# Fitting a minibinder to a MerR regulator

The starting design is a 91-residue minibinder whose two main helices lie along a helical stretch of its target, a MerR-family DNA-binding transcriptional regulator from Gammaproteobacteria. Every structure and outcome here comes from computation, not experiment.

Target sequence: MLDPGSNRELPPIPAKRYFTIGEVSELCDVKPHVLRYWETEFPNLKPVKRRGNRRYYQRHDVLTIRQIRSLLYEQGFTITGARQRLEGEQGKAEATISSQIVRQVRMELEEVLQLLRR

Starting binder: DDGESEKERKRKAFKALIRLLPLIKKSIKQTRYNIYRAKRYLYDHKDVDPGNEDVVSVKRSKRQFKRDLKSLYKFEYIAIKLIKKLIKEAQ

Co-folded model of the target and the binder:
């Protein structure tokens, strides 16, 4: 009988900026060839190539890969569904930032108008 | 008497406008891009159930971006008009 607390926790992500594909594979429990496949399917996943033409992932990429893993393997999304979910979440976050910027610009412009009034 | 105070207020206002205008222009560019992306998303997913929560969320975001863009264009117009007025008054 399986232990009710049995879930496969992923290791803590180290405090560093760049990760090799091998490191990401271990941190996310996703094989390197799958990671390379996901690069072609998920526009938000863009590793950086550095000196020696070596593929590196940043910390935010590791988090994105873990999210893709969860969507596909734990939540049952298709590739298309997972892409749709990730793109929607980005748009929602951008809409929040957009509203905040408009509010700040309005406030600052109103302050300018107050300065110019008697 | 208030002439000196008025000159100081005009200088402060001009400085603020010069700082603010590039931010407005950058925000317009980003907002236009976000609208384009939302439109492309909805076109690419036109066959998905309209009630799908991700599709609904993108439609809502697009509406918010369009409202924000209208506000930003208004702010840009006001900022440019005030800058031109202040430059002319300083001549």
């Amino acid at each position: 009988m399986l232990d009710p607390g049995s879930n496969r926790e992923l290791p803590p992500i180290p405090a560093k900026r760049y990760f090799t594909i091998g490191e990401v594979s271990e941190l996310c429990d996703v094989k390197p060839h799958v990671l390379r496949y996901w690069e072609t399917e998920f526009p938000n996943l863009k590793p950086v190539k550095r000196r020696g033409n070596r593929r590196y992932y940043q910390r935010h990429d590791v988090l994105t890969i873990r999210q893709i893993r969860s969507l596909l393997y734990e939540q049952g999304f298709t590739i298309t569904g997972a892409r749709q979910r990730l793109e929607g979440e980005q748009g929602k976050a951008e809409a929040t930032i957009s509203s905040q910027i408009v509010r700040q610009v309005r406030m600052e412009l109103e302050e300018v108008l107050q300065l110019l009034r008697r | 008497d208030d002439g000196e105070s008025e000159k100081e207020r005009k200088r402060k206002a001009f400085k603020a406008l010069i700082r603010l205008l590039p931010l407005i222009k950058k925000s317009i560019k980003q907002t236009r891009y976000n609208i384009y992306r939302a439109k492309r998303y909805l076109y690419d997913h036109k066959d998905v159930d309209p009630g799908n929560e991700d599709v609904v969320s993108v439609k809502r975001s697009k509406r918010q971006f369009k409202r924000d863009l209208k506000s930003l264009y208004k702010f840009e117009y006001i900022a440019i008009k005030l800058i031109k007025k202040l430059i002319k008054e300083a001549q």

Binder Leu20 and Phe75 rest on a hydrophobic strip around target Val105 and Leu109. Further along, binder Phe65 covers target Ala95, Asp68 hydrogen-bonds to target Ser98, and Asp54 pairs with target Arg85.

Each candidate edits the baseline, the best design so far, and its edits carry forward only if it improves on that design. Edited residues always belong to the binder, and the partners they touch belong to the target.

## 1. p.Ser57Met/p.Asp68Asn

Ser57 grazes Gly88 and Lys92, while Asp68 hydrogen-bonds to Ser98 and the Ser99 backbone. How does the candidate compare with the baseline?

It is predicted to bind better and becomes the baseline. Met57 packs against Gly88, Glu89 and Lys92, and Asn68 bonds to both serines. Methionine may fill space beside the small glycine, and a neutral amide may be cheaper to bury than a carboxylate, but neither edit is tested alone.

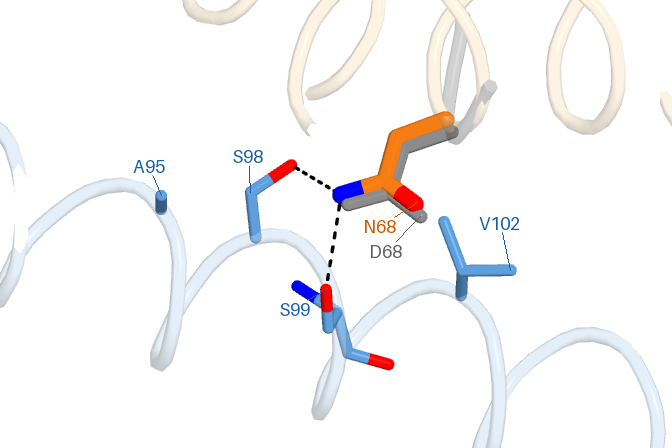
The p.Asp68Asn edit beside target Ser98, Ser99 and Val102, with the old side chain gray, the new one orange and target residues blue. The close-ups each come from a single predicted structure, whose polar contacts are dashed; some don't hold up in repeat predictions, and the text doesn't count them.

## 2. p.Ala13Arg/p.Gln64Arg/p.Phe65Met/p.Leu82Ile

Ala13 touches Leu116, Gln64 bonds to Ser99, Phe65 covers Glu94, Ala95 and Ser98, and Leu82 meets Leu113. Does binding survive intact?

No, predicted binding weakens. Arg64 adds a hydrogen bond to Thr96, but Met65 keeps only Ala95, and binder Arg9 lets go of Leu115 and Arg118. Those losses may outweigh the gain.

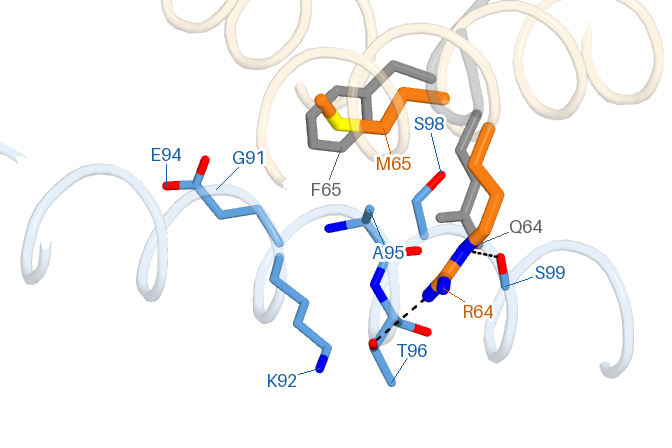
The p.Gln64Arg/p.Phe65Met edits near target Glu94, Ala95, Thr96 and Ser99.

## 3. p.Arg9Lys/p.Leu20Ala/p.Asp54Arg/p.Ile78Val

Arg9 bonds to the backbone of Leu115 and Arg118, Leu20 packs on Val105, Glu108 and Leu109, and Asp54 pairs with Arg85. Ile78 has no steady partner. Do these edits strengthen or weaken the complex?

They weaken the modelled complex. Lys9 and Ala20 hardly reach the target, and Arg54 pairs with Glu89 but brings positive charge close to Arg85. Lost packing and repulsion are both plausible causes.

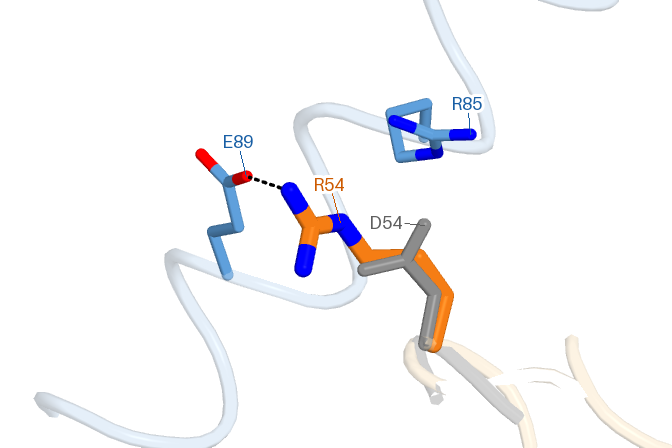
The p.Asp54Arg edit near target Arg85 and Glu89, with the two binders superposed.

## 4. p.Lys12Ile/p.Tyr41Phe/p.Val48Leu/p.Phe75Tyr

Lys12 brushes Leu115, and Val48 brushes Gln84. Tyr41 bonds to the Gln84 backbone, while Phe75 spans Val102, Val105, Arg106 and Leu109. Does this variant bind more tightly?

Yes, in the prediction, and it becomes the baseline. Ile12 packs on Leu115, Phe41 rests on Gln84 and Glu87 without the hydrogen bond, and Leu48 stays peripheral. Tyr75 keeps its partners except Val102. These modest changes do not clearly explain the gain.

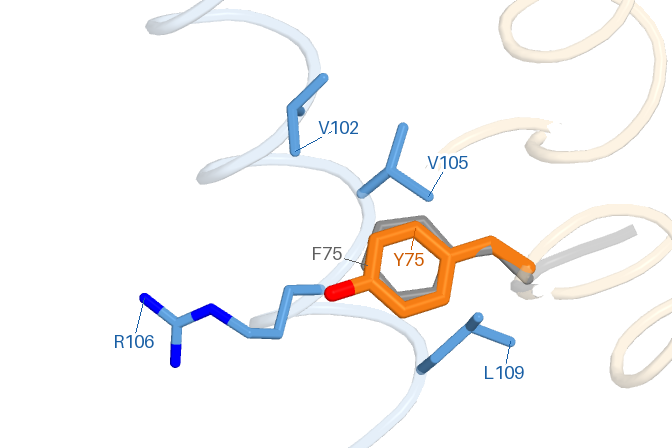
The p.Phe75Tyr edit beside target Val102, Val105, Arg106 and Leu109.

## 5. p.Arg9Pro/p.Leu20Pro/p.Glu53Arg/p.Ser61Asp

Arg9 holds Leu115, Leu20 sits on the hydrophobic strip, Glu53 pairs with Arg85, and Ser61 skims Gly91, Lys92 and Ala95. Do these edits do anything to binding?

Yes, they greatly weaken predicted binding. Asp61 bonds to the Lys92 backbone, but both prolines lose their packing and Arg53 faces a like charge at Arg85. Proline also lacks the backbone hydrogen that helices use, so the first helix may suffer.

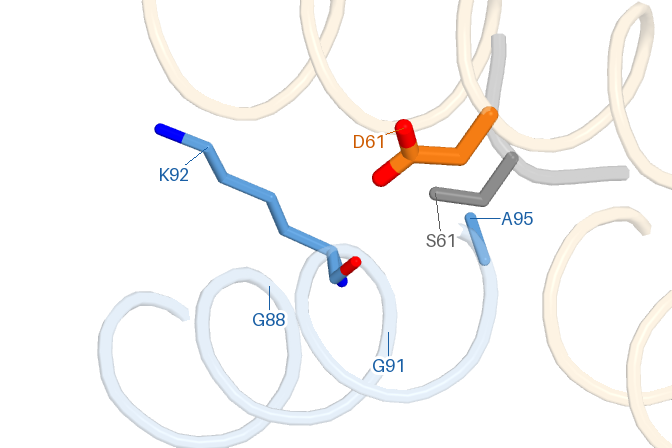
The p.Ser61Asp edit near target Gly91, Lys92 and Ala95.

## 6. p.Leu20Tyr/p.Phe41Leu/p.Leu72Lys/p.Leu82Phe

Leu20 lies against Val105 and Leu109, Phe41 against Gln84 and Glu87, Leu72 against Val102, and Leu82 against Leu113. Is the effect on affinity enhancing, neutral or detrimental?

It is predicted to be severely detrimental. No reliable binding arrangement emerges, so the new contacts are unknown. Larger rings at 20 and 82 might crowd the strip, and Lys72 would put charge beside a valine.

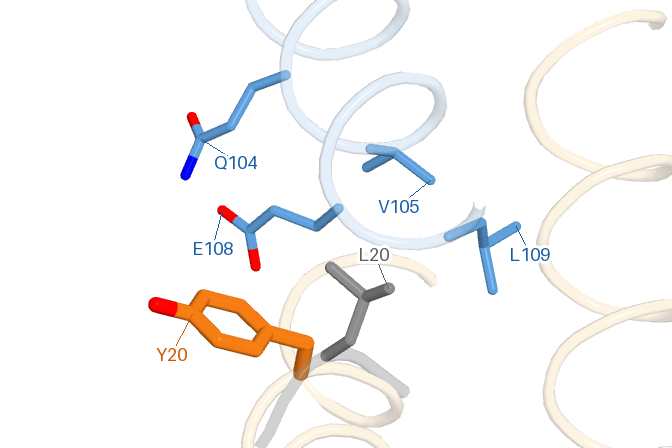
The p.Leu20Tyr edit laid onto the baseline's pose, near target Val105, Glu108 and Leu109.

## 7. p.Arg19Lys/p.Thr31Gln

Arg19 forms a salt bridge with Glu108, and Thr31 just reaches Ser98. How does binding compare with the baseline's?

It is computed to be worse. Lys19 keeps the charge but not the bridge. Gln31 bonds to Ser98 while binder Asn68 loses its bond there, so the new contact may simply displace a useful one.

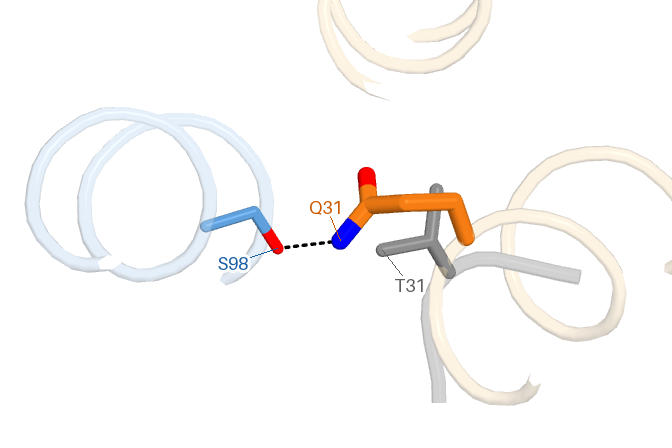
The p.Thr31Gln edit beside target Ser98.

## 8. p.Asp1Ser/p.Ile12Lys

Asp1 has no lasting contact, and Ile12 packs on Leu115. Does binding come through intact?

Yes, predicted binding is about the same, and the baseline stays. Lys12 only grazes Leu115, but binder Ala13 now packs there. This suggests that isoleucine at 12 contributes little by itself.

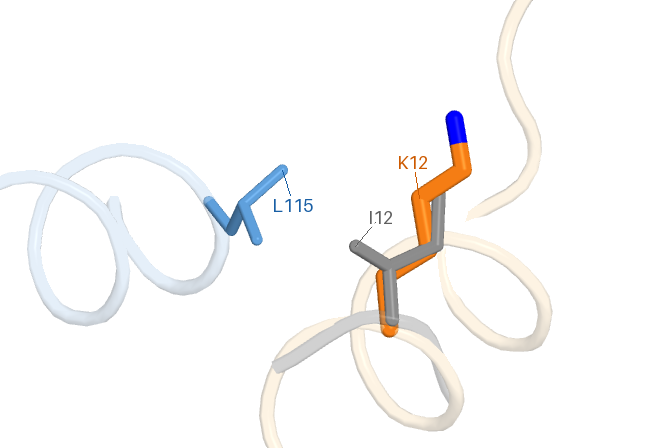
The p.Ile12Lys edit beside target Leu115.

## 9. p.Leu17Lys/p.Arg19Tyr/p.Leu23Met/p.Gln30Asp

Leu17 touches Val112, Arg19 pairs with Glu108, Leu23 rests on Ile101, and Gln30 brushes Glu94. Is the complex strengthened or weakened?

Neither, according to the prediction. Lys17, Tyr19 and Asp30 have no steady partners, and Met23 makes only glancing contact, while binder Thr31 gains a bond to Ser98. The Glu108 bridge appears dispensable here, so its loss may not fully explain candidate 7.

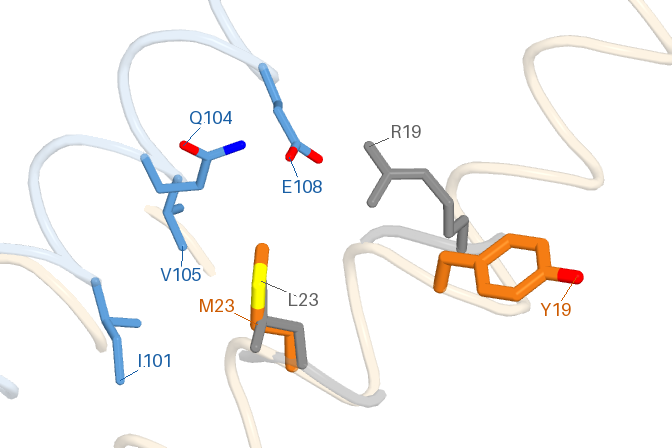
The p.Arg19Tyr/p.Leu23Met edits near target Ile101, Gln104, Val105 and Glu108.

## 10. p.Arg19Gly/p.Glu53Gln/p.Phe65Tyr/p.Ser71Glu

Arg19 and Glu53 pair with Glu108 and Arg85 respectively, Phe65 covers the Ala95 patch, and Ser71 skims Val102. Does this candidate bind more tightly?

No, predicted binding is far weaker. The binder shifts: Tyr65 bonds to target Glu41 and Arg83, and Gln53 meets target Tyr73. Losing both salt bridges and adding a hydroxyl at 65 may together destabilize the original placement.

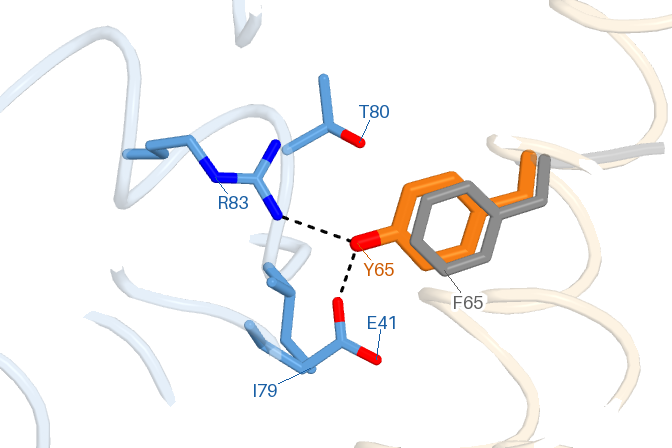
The p.Phe65Tyr edit near target Glu41, Ile79, Thr80 and Arg83, with the two binders superposed.

## 11. p.Ile24Asn/p.Leu86Phe

Ile24 packs on Val105, and Leu86 lightly touches Leu116. Does binding change at all?

Not really; the computed effect is neutral. Asn24 largely gives up Val105, while Phe86 settles against Leu116. The loss and gain may cancel, or both positions may matter little.

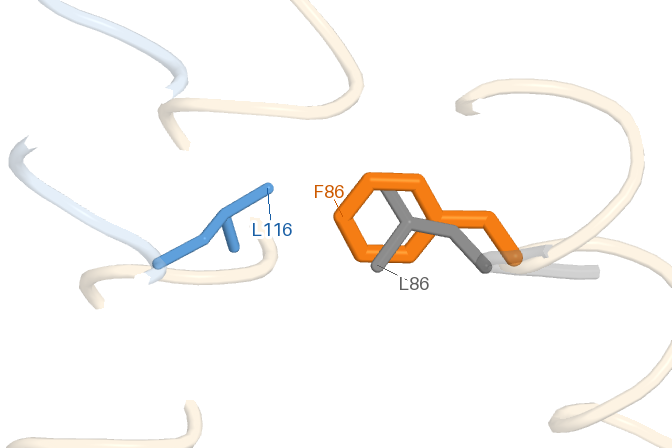
The p.Leu86Phe edit beside target Leu116.

## 12. p.Ala16Tyr/p.Leu23Ile/p.Phe65Tyr/p.Leu82His

Ala16 grazes Val112, Leu23 meets Ile101, Phe65 covers the Ala95 patch, and Leu82 meets Leu113. Would you call the effect enhancing, neutral or detrimental?

Strongly detrimental, by prediction. Ile23 leaves Ile101, yet Tyr16 packs on Val112, His82 reaches Leu116, and Tyr65 bonds to the Gly91 and Ala95 backbone. The contacts explain this poorly, though burying polar groups at 65 and 82 may be costly.

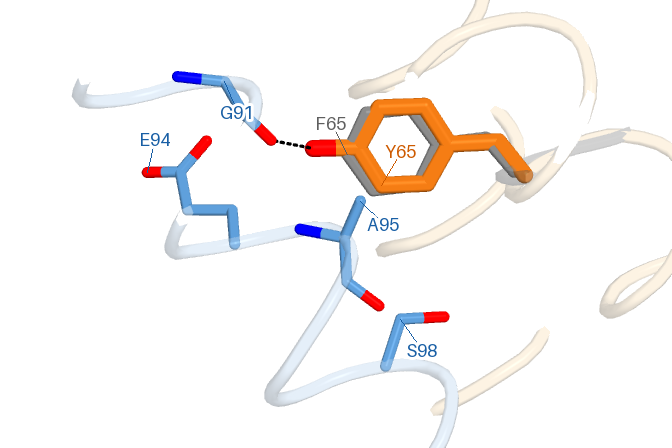
The p.Phe65Tyr edit beside target Gly91, Glu94, Ala95 and Ser98.

## 13. p.Leu23Arg/p.His45Asn

Leu23 packs on Ile101, and His45 on Gln84. How does this pair of edits compare with the baseline?

Predicted binding is comparable. Arg23 takes over the Glu108 bridge from binder Arg19, and Asn45 hydrogen-bonds to Gln84. Both look like exchanges of one contact for another.

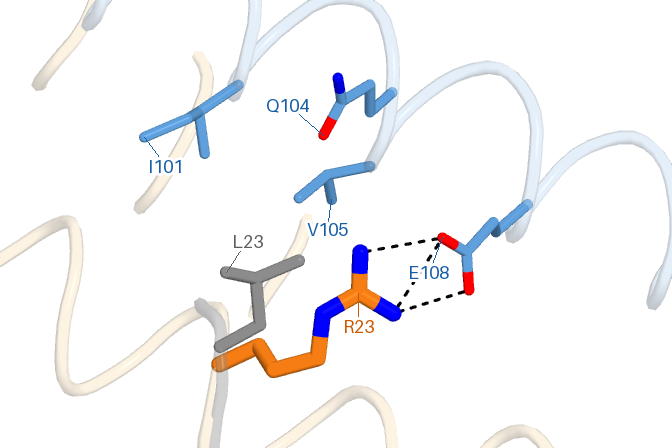
The p.Leu23Arg edit near target Ile101, Val105 and Glu108.

## 14. p.Ser61Ala/p.Asn68Leu

Ser61 skims the surface around Lys92, while Asn68 bonds to Ser98 and Ser99. Does binding survive these edits intact?

No, it weakens in the model. Ala61 sits much as serine did. Leu68 packs against the serines but cannot hydrogen-bond to them, and binder Gln64 also loses its bond to Ser99. The likely cost is covering hydroxyls without giving them partners.

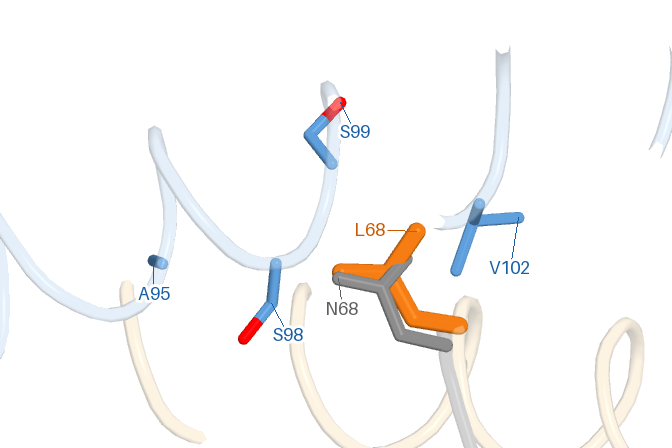
The p.Asn68Leu edit beside target Ser98, Ser99 and Val102.

## 15. p.Ile12Ser/p.Ser27Thr

Ile12 rests on Leu115, and Ser27 just reaches Ile101. Do the edits strengthen or weaken the complex?

They are predicted to do neither. Ser12 loosens its hold on Leu115, while Thr27 packs on Ile101, presumably through its added methyl group. Position 12 again looks tolerant.

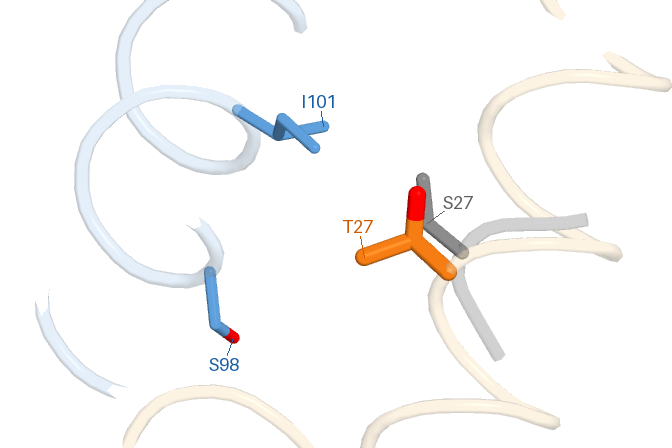
The p.Ser27Thr edit near target Ser98 and Ile101.

## 16. p.Glu6Gln/p.His45Thr

Glu6 pairs with Arg118 at the target's end, and His45 touches Gln84. Is binding tighter than the baseline's?

No, computed binding is essentially unchanged. Thr45 still packs on Gln84, and Gln6 drops the salt bridge. A charge pair at the end of a chain is probably exposed to water and worth little.

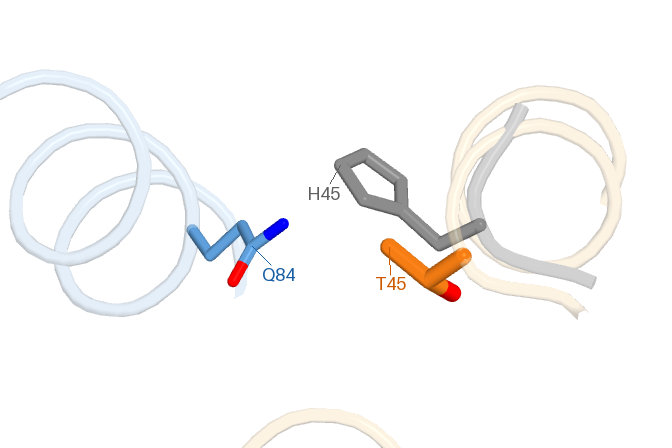
The p.His45Thr edit beside target Gln84.

## 17. p.Arg19Tyr/p.Ile24Leu/p.Phe65Ile/p.Ala79Leu

Arg19 pairs with Glu108, Ile24 meets Val105, Phe65 spans Glu94, Ala95 and Ser98, and Ala79 brushes Leu109. Do these edits affect binding?

Yes, they weaken predicted binding. Leu24 keeps Val105 and Leu79 packs on Leu109, but Ile65 loses Ser98 and binder Leu20 slips off Val105. Since Tyr19 is tolerated in candidate 9, the altered packing is the likelier cause.

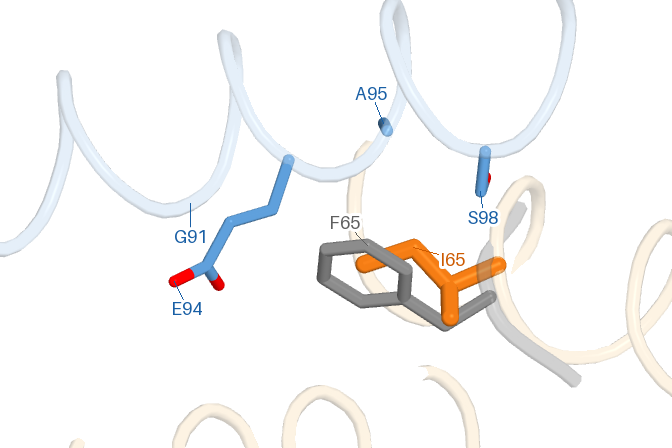
The p.Phe65Ile edit near target Glu94, Ala95 and Ser98.

## 18. p.Thr31Gln/p.Asn34Arg/p.Arg37His/p.Phe65Lys

Thr31 grazes Ser98, Asn34 grazes Glu94, Arg37 pairs with Glu87, and Phe65 covers the Ala95 patch. Is the effect enhancing, neutral or detrimental?

It is heavily detrimental in the prediction. The binder moves, with Arg34 and Lys65 pairing with target Glu41 while sitting near the like charge of Arg83. Replacing the ring at 65 with a charge plausibly removes an anchor, though the other edits may share the blame.

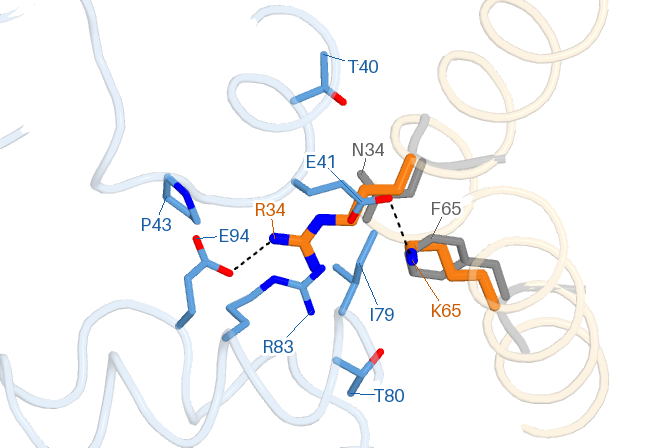
The p.Asn34Arg/p.Phe65Lys edits near target Glu41, Arg83 and Glu94, with the two binders superposed.

## What this target wants

The best design is candidate 4, which carries p.Lys12Ile/p.Tyr41Phe/p.Val48Leu/p.Ser57Met/p.Asp68Asn/p.Phe75Tyr. It is predicted to bind far better than the starting design, and its modelled interface is a confident one.

Final binder: DDGESEKERKRIAFKALIRLLPLIKKSIKQTRYNIYRAKRFLYDHKDLDPGNEDVVMVKRSKRQFKRNLKSLYKYEYIAIKLIKKLIKEAQ

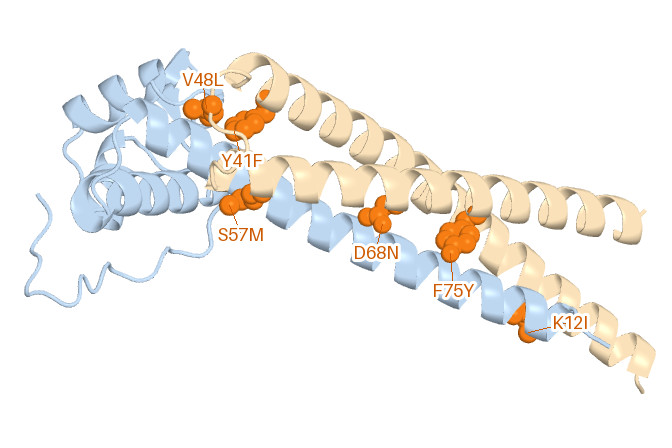
The whole final complex, with the target pale blue, the binder pale orange and the side chains that differ from the start as orange spheres.

The predictions favor nonpolar packing along the target's strip from Val102 to Leu116, supplied by binder Leu20, Leu72, Tyr75 and Leu82, with Arg9 holding the far end. They also favor the plain aromatic ring of binder Phe65 over target Ala95. Every candidate replacing binder Arg9, Leu20, Phe65 or Leu82 fares worse, although always with other edits alongside.

Target Ser98 and Ser99 appear to want hydrogen-bonding amides, supplied by binder Gln64 and Asn68. Target Arg85 suits the acids at binder 53 and 54, and the nearby surface accommodates binder Phe41 and Met57. Binder positions 6, 12 and 45 look more forgiving.

The predictions argue against proline within the helices, positive charge facing target Arg85, polar groups on the hydrophobic anchors at binder 20, 65, 72 and 82, and a purely nonpolar side chain over the target's serines.